The target was a MarR family transcriptional regulator from Lactobacillaceae, or possibly one domain of it. Its binding site was largely helical, with a hydrophobic patch bordered by lysines, histidines and an accessible stretch of backbone.

Target sequence: MNDKQYQEIASLLERLSRNNAMSIYGDWIKNSFSKELIASISVLTHNDLKILDSLFKQDLSISDVVSRTGLSQGGVSRRVNMMSEKGIIHKYQNDKNKKTVFLKLNPIGQELFDFHRKLHDHIKEIFFQKTQRFNEEQIRVVISFLEAILT

Starting minibinder, 71 residues: MTLQEIKEAYEEAASLFRQGHNKESYKINAKVVEALIEQEEDYEGNEEFDKVRDEAYVLAVQIYYFYVHLQ

Predicted structure:
């Protein structure tokens, strides 16, 4: 590898590390997501996703969410209140345990998981389309090269 | 926010995202998205509004994917 090739590779690696390396096409996004979903993702944090993941297919108390996520109780309570106000989750008490507040995903919270799957599938499809001209041996060389510079 | 203010805030958020300033971009674009949703009926059929709305929604998904989801 000569100095020019090194500089070309280094520039490409820097561009890949920036957020614009993997484009998401506007027409697909516009046609695939509701404005309610867009509003929801615009106010969520990574810790919010941990909380929502714990509620997938099950209702939990705040204490249960704290235990499963490892987040602080004060942090969980604040984010739960925000997500409830935005309609992403709701609080309820069941007839059996009137002192315990439970958390349940609203339909928009359920749609968030479908959104993640569709987004991942779309990005992967674009990646395969852009790289389809490379054969298996060429891909193995790329992987080996990247592994060598990370170690 | 006026439509002009929305456009300027979107451009600022997009520039910050290209620079890798994801937290700042996220905060600004969230306000842009909120304003666009609130004013959509006032601008029904307006091509200028529709263009910035679609671009801001794309940016919202991009920021969310790289800043919120992948982190």

The binder's third helix made most of the initial contacts, setting Val61, Tyr64, Tyr65 and Val68 against target residues that included Ile29, Ile41, Leu49, Phe115 and Leu119. Its second helix lay along the target from Lys35 to Leu44. All structures and outcomes here were computed by prediction, and binding was never measured. Each design made replacements in the current lead, the best binder up to that point.

## Design 1: Asp54Glu

Asp54, in the binder's third helix, formed a salt bridge with target Lys30. Glutamate was predicted to be tolerated, with no advantage, so the starting binder remained the current lead. Glu54 only grazed Lys30, suggesting that the salt bridge contributed little.

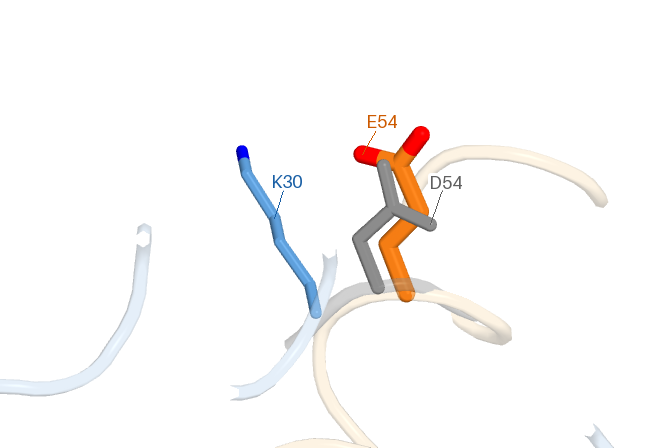
Asp54Glu beside target Lys30, with the old side chain in gray, the new one in orange and the target in blue. The close-ups each come from a single predicted structure, whose polar contacts are dashed; the text follows the consensus of the predictions, so the two can differ.

## Design 2: Gln62Met

Gln62, also in the third helix, rested against target Ile24. With methionine the modelled interface improved, and this design became the current lead. Met62 contacted target Ala21, Met22, Tyr25 and Ile29, while binder Val58 and Leu59 also reached Met22. A flexible, nonpolar side chain probably suited these surroundings well enough to outweigh the hydrogen bonds lost by binder Asn22 and Tyr26.

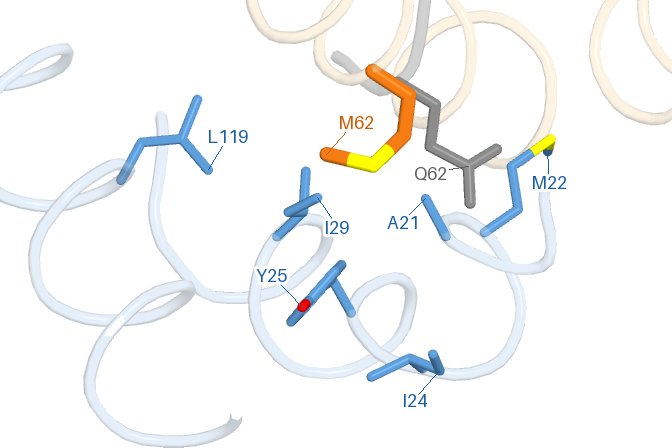
Gln62Met among target Ala21, Met22, Ile24, Tyr25 and Ile29.

## Design 3: Val33Leu

Val33, in the binder's second helix, touched target Ser42. The replacement brought a large predicted loss and was discarded. Leu33 still met Ser42, but binder Val61, Tyr64 and Tyr65 lost contact with target Ile41, Leu119 and His116, respectively. The longer side chain may have wedged the surfaces apart.

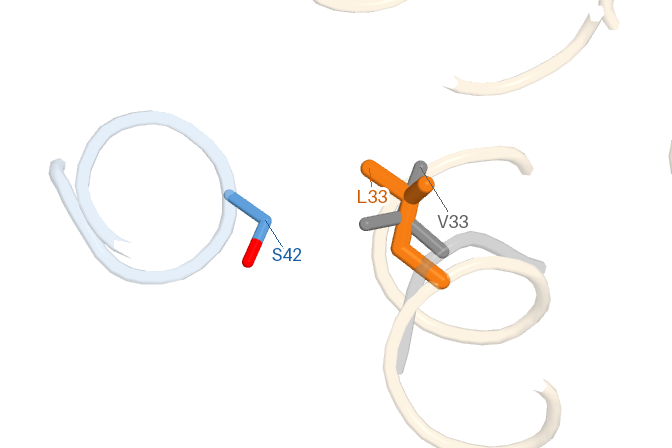
Val33Leu next to target Ser42.

## Design 4: Tyr10Ile + Val58Met + Val61Gln

Binder Tyr10 touched target Met22, and Val58 met target Met22, Gly26, Ile29 and Lys30. Val61 sat among target Ile29, Ile41, Phe115 and Leu119. The combination was predicted to be severely damaging and was dropped. No reliable binding arrangement emerged. Placing polar glutamine in a hydrophobic patch was a plausible cause, although its effect was not isolated.

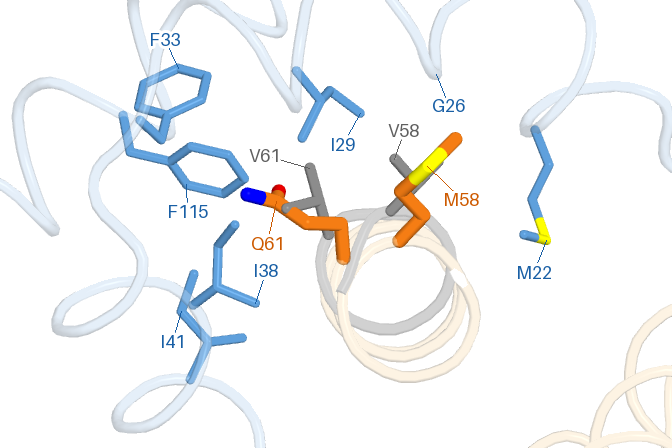
Val61Gln and Val58Met with target Met22, Ile29, Ile41 and Phe115.

## Design 5: Ile37Val + Tyr57Glu + Leu59Phe

Ile37 contacted target Ala39, Tyr57 lay against target Lys35 and Ile38, and Leu59 met target Met22. Predicted affinity was much lower, and the current lead stood. Val37 only brushed target Val43, Glu57 moved to target Ala39 and Ser42, and Phe59 stayed on Met22. Binder Val61 and Tyr64 both lost target Leu119, so the replacements may together have disturbed the central packing.

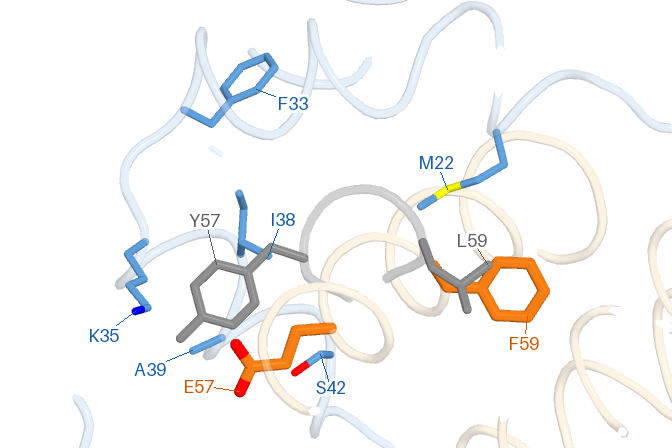
Tyr57Glu and Leu59Phe with target Met22, Lys35, Ile38, Ala39 and Ser42.

## Design 6: Arg18Tyr + Met62Tyr + Tyr64Asn

Binder Arg18 skimmed the target around Asn19, and Met62 occupied the patch around target Met22. Tyr64 hydrogen-bonded to target His116 amid Ile41, Leu49, Leu112, Phe115 and Leu119. The predicted effect was strongly negative, and nothing was kept. The binder could not be placed with confidence. Asparagine probably could not fill the space left by the ring at 64, and tyrosine may have crowded position 62.

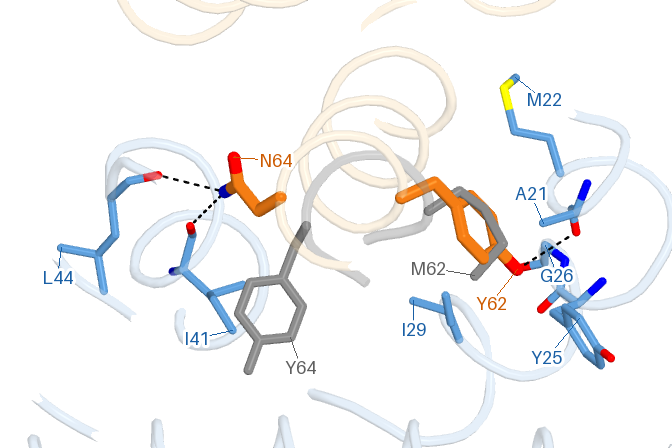
Met62Tyr and Tyr64Asn with target Met22, Tyr25, Ile29 and Ile41.

## Design 7: Phe17Leu + Arg53Glu + Ala60Val

Phe17 rested on target Asn19, Arg53 lay near the like charge of target Lys35, and Ala60 lightly touched target Ile41 and Ser42. A large predicted loss ruled this design out. Its binding geometry was uncertain, leaving no contacts to explain the result. Any relief of charge repulsion was apparently outweighed, perhaps by a β-branched valine close to the target.

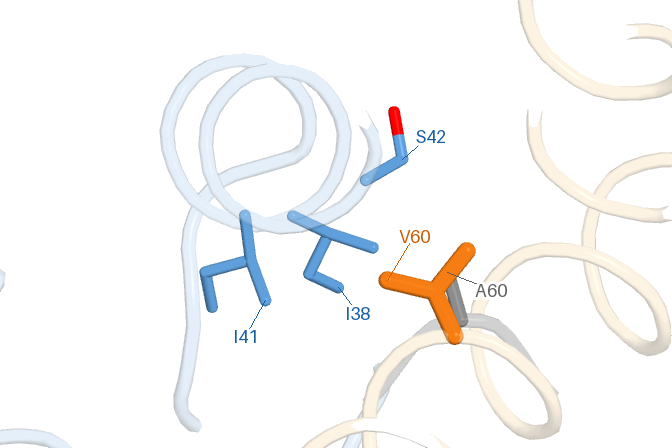
Ala60Val near target Ile38, Ile41 and Ser42.

## Design 8: Ala30Ser + Arg53Tyr + Ala60Leu

Binder Ala30 and Ala60 both lay just within reach of target Ser42, while Arg53 was near target Lys35. These replacements were predicted to be highly damaging and were set aside. Again no dependable complex was obtained. The alanines may have allowed a close approach, but both designs that enlarged Ala60 also removed Arg53, so the causes could not be separated.

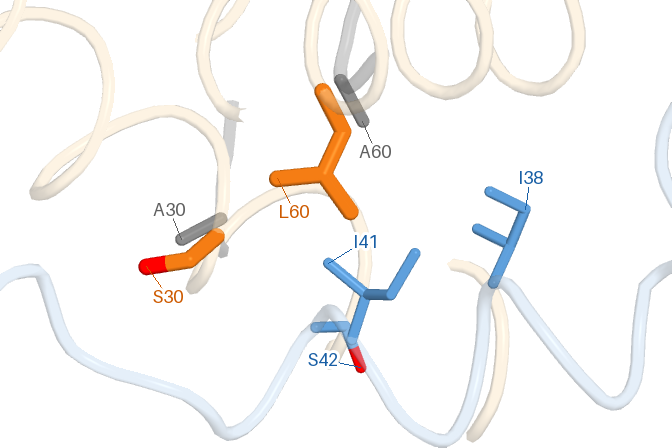
Ala60Leu and Ala30Ser near target Ile38, Ile41 and Ser42.

## Design 9: Val33Ala + Val58His + His69Ser

Val33 touched target Ser42, Val58 spanned target Met22, Gly26, Ile29 and Lys30, and His69 leaned on target His116. The set was predicted to be advantageous and gave the new current lead. Ala33 made only faint contact, His58 retained target Ile29, and Ser69 hydrogen-bonded to target His120. Binder Tyr26 also gained packing against target Ser42 and Val43 and a hydrogen bond to the Ser42 backbone. Smaller side chains at 33 and 69 may have let the binder settle better, though no replacement could be credited alone.

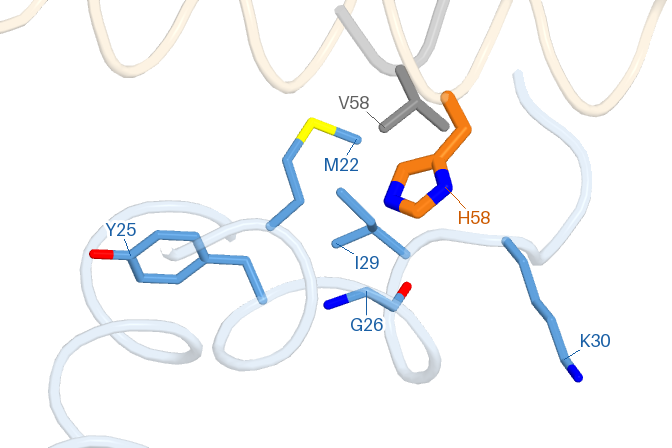
Val58His with target Met22, Gly26, Ile29 and Lys30.

## Design 10: Phe17Glu + Ser69Asp + Gln71Asn

Phe17 contacted target Asn19 and Met22, Ser69 bonded to target His120, and the terminal Gln71 touched target His46. Predicted affinity was far lower, so the current lead was retained. No trustworthy placement was found. The cost of stripping water from the new carboxylates at the interface was one possible reason.

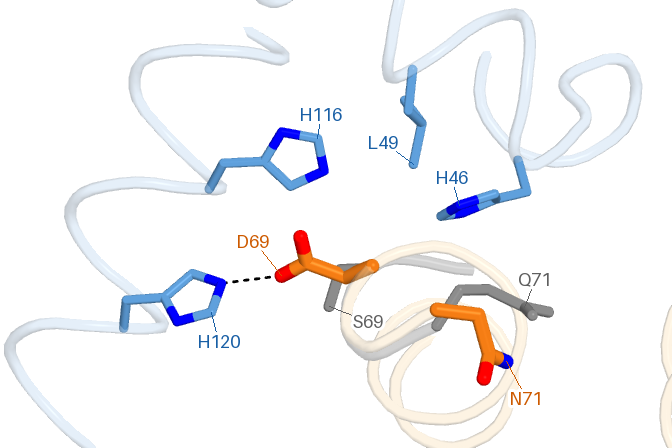
Ser69Asp and Gln71Asn with target His46, Leu49, His116 and His120.

## Design 11: His58Pro + Phe66Leu + Ser69His

Along the binder's third helix, His58, Phe66 and Ser69 engaged target Ile29, Tyr25 and His120, respectively. The modelled interface deteriorated sharply, and the design was dropped. The complex was too uncertain for its contacts to be read. Proline lacks the backbone hydrogen that a helix needs and may have distorted the main binding helix.

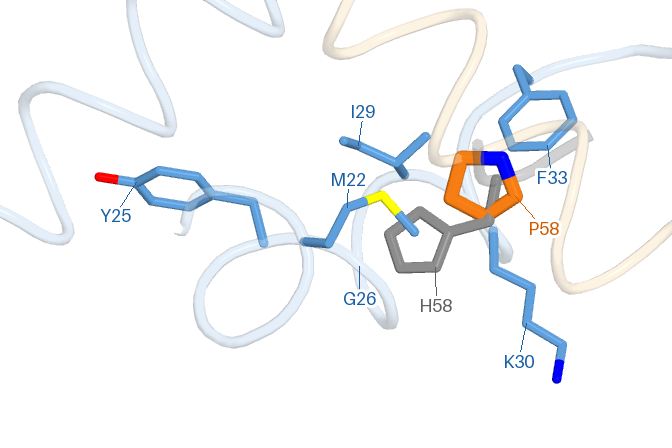
His58Pro with target Met22, Tyr25, Ile29 and Phe33.

## Design 12: Gly20Tyr + Tyr57Phe + Val68Tyr

Gly20, in a binder loop, grazed target Asn19, and Tyr57 touched target Ile38. Val68 fitted against target Leu44, Thr45 and Leu49, with a backbone hydrogen bond to target His46. The result was a large predicted loss, and none of the replacements was kept. No clear binding mode remained. Tyrosine may have been too large for position 68, or the loop may have needed glycine's flexibility.

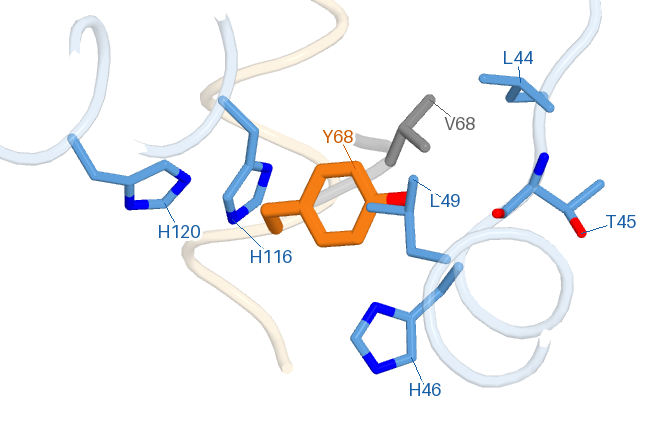
Val68Tyr, laid onto the earlier design's pose, with target Leu44, Thr45, His46 and Leu49.

## Design 13: Tyr26Gln + Glu41Asp + His58Pro

Tyr26 hydrogen-bonded to the target backbone from Ile41 to Leu44, binder Glu41 had no stable partner on the target, and His58 touched target Ile29. The predicted effect was strongly negative, leaving the current lead unchanged. Gln26 kept the bond to target Leu44, and Pro58 met target Met22, Ile29, Lys30 and Phe33. However, binder Val61 lost target Leu119, and Tyr64 lost target Leu49 and Phe115, consistent with proline disturbing their helix.

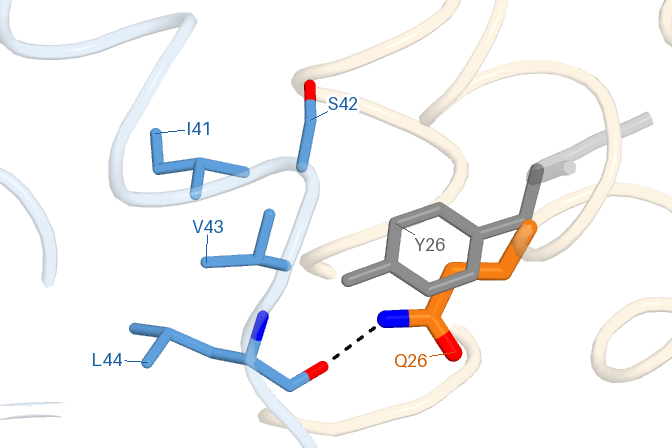
Tyr26Gln beside target Ile41, Ser42, Val43 and Leu44.

## Design 14: Arg18Asp

Arg18, in the binder's first helix, made only glancing contact with the target's own Arg18. Aspartate was predicted to be very damaging and was rejected. Asp18 formed a backbone-to-backbone hydrogen bond with target Asn19 and touched target Asn20, while target His120 switched its hydrogen bond from binder Ser69 to Tyr65. These contacts did not readily explain so large a loss.

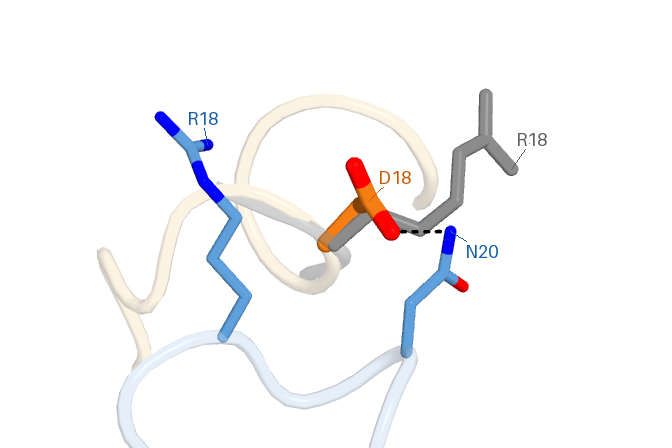
Binder Arg18Asp near target Arg18 and Asn20.

## Design 15: Glu47Pro + His58Gln + Phe66Leu

Binder Glu47 made no lasting target contact, His58 touched target Ile29, and Phe66 rested on target Tyr25. Predicted affinity was about the same, and the current lead stayed. Gln58 preserved the Ile29 contact, Leu66 met target Asn19 and Met22, and binder Leu70 reached target His120. Pro47 was probably tolerated because it lay away from the interface, toward the start of its helix.

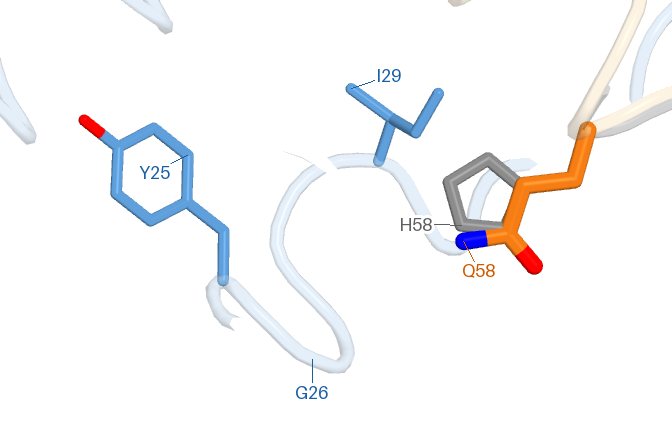
His58Gln with target Tyr25, Gly26 and Ile29.

## Design 16: His58Val + Phe66Glu + Ser69Lys

The replaced residues again faced target Ile29, Tyr25 and His120, respectively. The modelled interface deteriorated greatly, and the design was discarded. Val58 recovered its earlier contacts, Glu66 hydrogen-bonded to target Asn19, and Lys69 lay against target His116. Meanwhile, binder Tyr26 lost its bonds to the backbone of target Ser42 and Val43. This partly reversed the changes seen in design 9, perhaps because the long lysine altered how the binder sat.

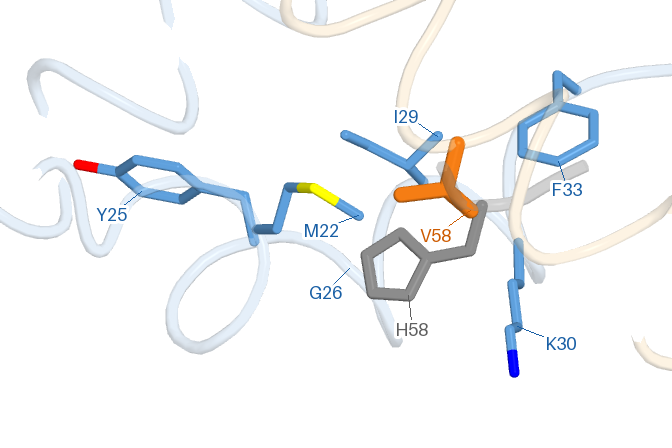
His58Val with target Met22, Gly26, Ile29 and Lys30.

## Design 17: Val68Ser

Val68, near the end of the third helix, nestled among target Leu44, Thr45 and Leu49. Serine alone caused a large predicted loss and was not adopted. The binder no longer had a well-defined position on the target. A small polar group evidently could not substitute for valine's nonpolar packing.

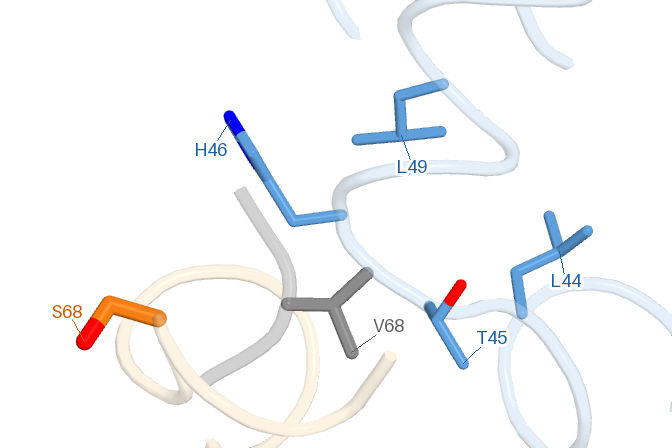
Val68Ser, laid onto the earlier design's pose, with target Leu44, Thr45, His46 and Leu49.

## Design 18: Tyr26Gln + Ala33Val + Phe66Glu

Tyr26 bonded to the target backbone from Ile41 to Leu44, Ala33 scarcely reached target Ile38 and Ser42, and Phe66 touched target Tyr25. The combination produced a predicted gain and became the current lead. Gln26 hydrogen-bonded to the backbone of target Ser42 and Leu44, Val33 packed against target Ile38, and Glu66 had no persistent target contact. Binder Tyr64 also gained target Leu112.

Glutamine apparently preserved the backbone recognition while valine added nonpolar contact. Gln26 and Glu66 had each appeared in a design with a large predicted loss, suggesting that those outcomes depended on the accompanying residues.

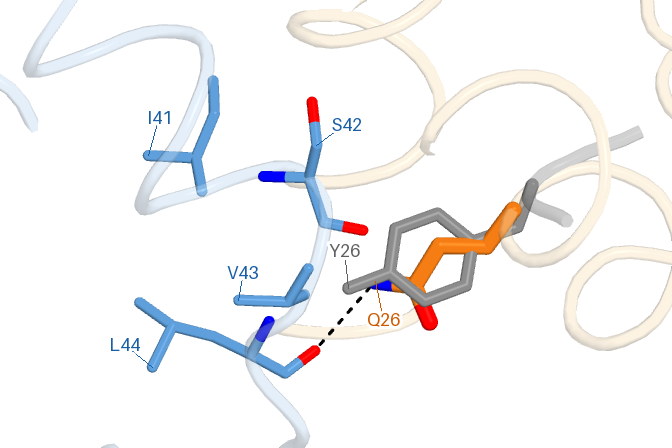
Tyr26Gln with target Ile41, Ser42, Val43 and Leu44.

## Design 19: Glu40Gln + Asp54Ser + Gln71Phe

Glu40 formed a salt bridge with target Lys35, Asp54 brushed target Lys30, and Gln71 touched target His46. Predicted affinity was much lower, and the replacements were dropped. Gln40 hardly reached Lys35, and neither Ser54 nor Phe71 held a target contact. Removing negative charge near the lysines may have contributed, as may losing the His46 contact.

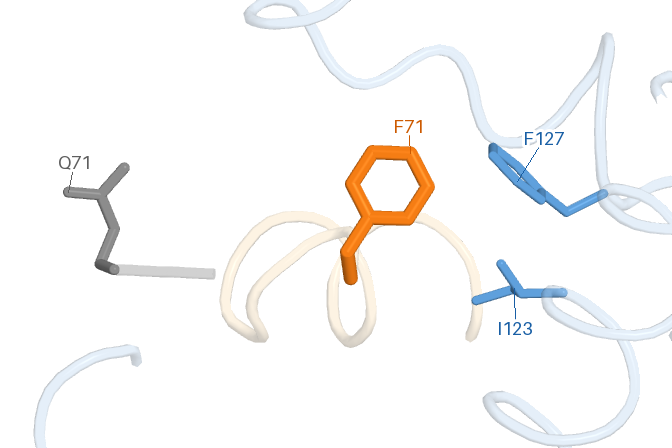
Gln71Phe, with the old binder laid onto the new pose, shown with target Ile123 and Phe127.

## The final binder

Design 18 was the best overall, with a confidently modelled interface and a large predicted gain over the start. It carried Tyr26Gln + Val58His + Gln62Met + Phe66Glu + His69Ser, position 33 having returned to valine.

Final sequence: MTLQEIKEAYEEAASLFRQGHNKESQKINAKVVEALIEQEEDYEGNEEFDKVRDEAYHLAVMIYYEYVSLQ

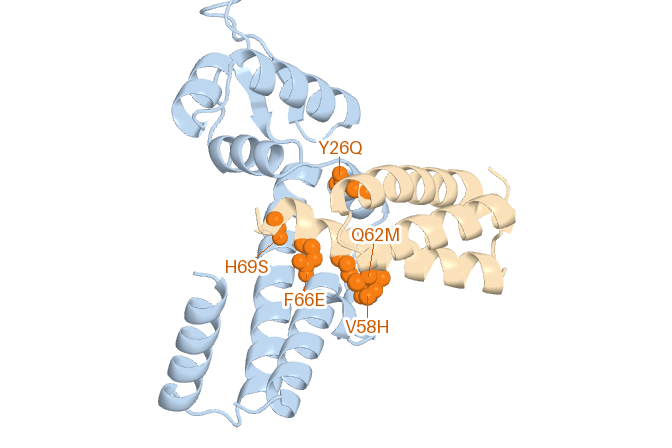
The final complex, with the target in pale blue, the binder in pale orange and side chains that differ from the start as orange spheres.

Against this target, the predictions favored a hydrophobic face on the binder's third helix. Val61 met target Ile29, Phe33, Phe115 and Leu119, and Tyr65 met target Met22, Leu119, His120 and Ile123. Tyr64 combined broad aromatic packing with a hydrogen bond to target His116. The clearest evidence, from single replacements, supported a flexible, nonpolar methionine at 62 against target Met22 and a compact, nonpolar valine at 68 against target Leu44 and Leu49.

Around this core, the predictions favored glutamine or tyrosine at binder position 26 to hydrogen-bond with the target backbone, and valine or alanine at 33. Combined replacements gave less direct support to a small hydrogen-bonding serine at 69 for target His120 and an acidic residue at 40 for target Lys35. Binder positions 58 and 66 accepted varied side chains.

The predictions disfavored leucine at binder position 33, serine at 68 and aspartate at 18. With less certainty, because other replacements came with them, they also argued against proline at 58, polar substitutes for Val61 and Tyr64, and added bulk at 60, 68 or 69.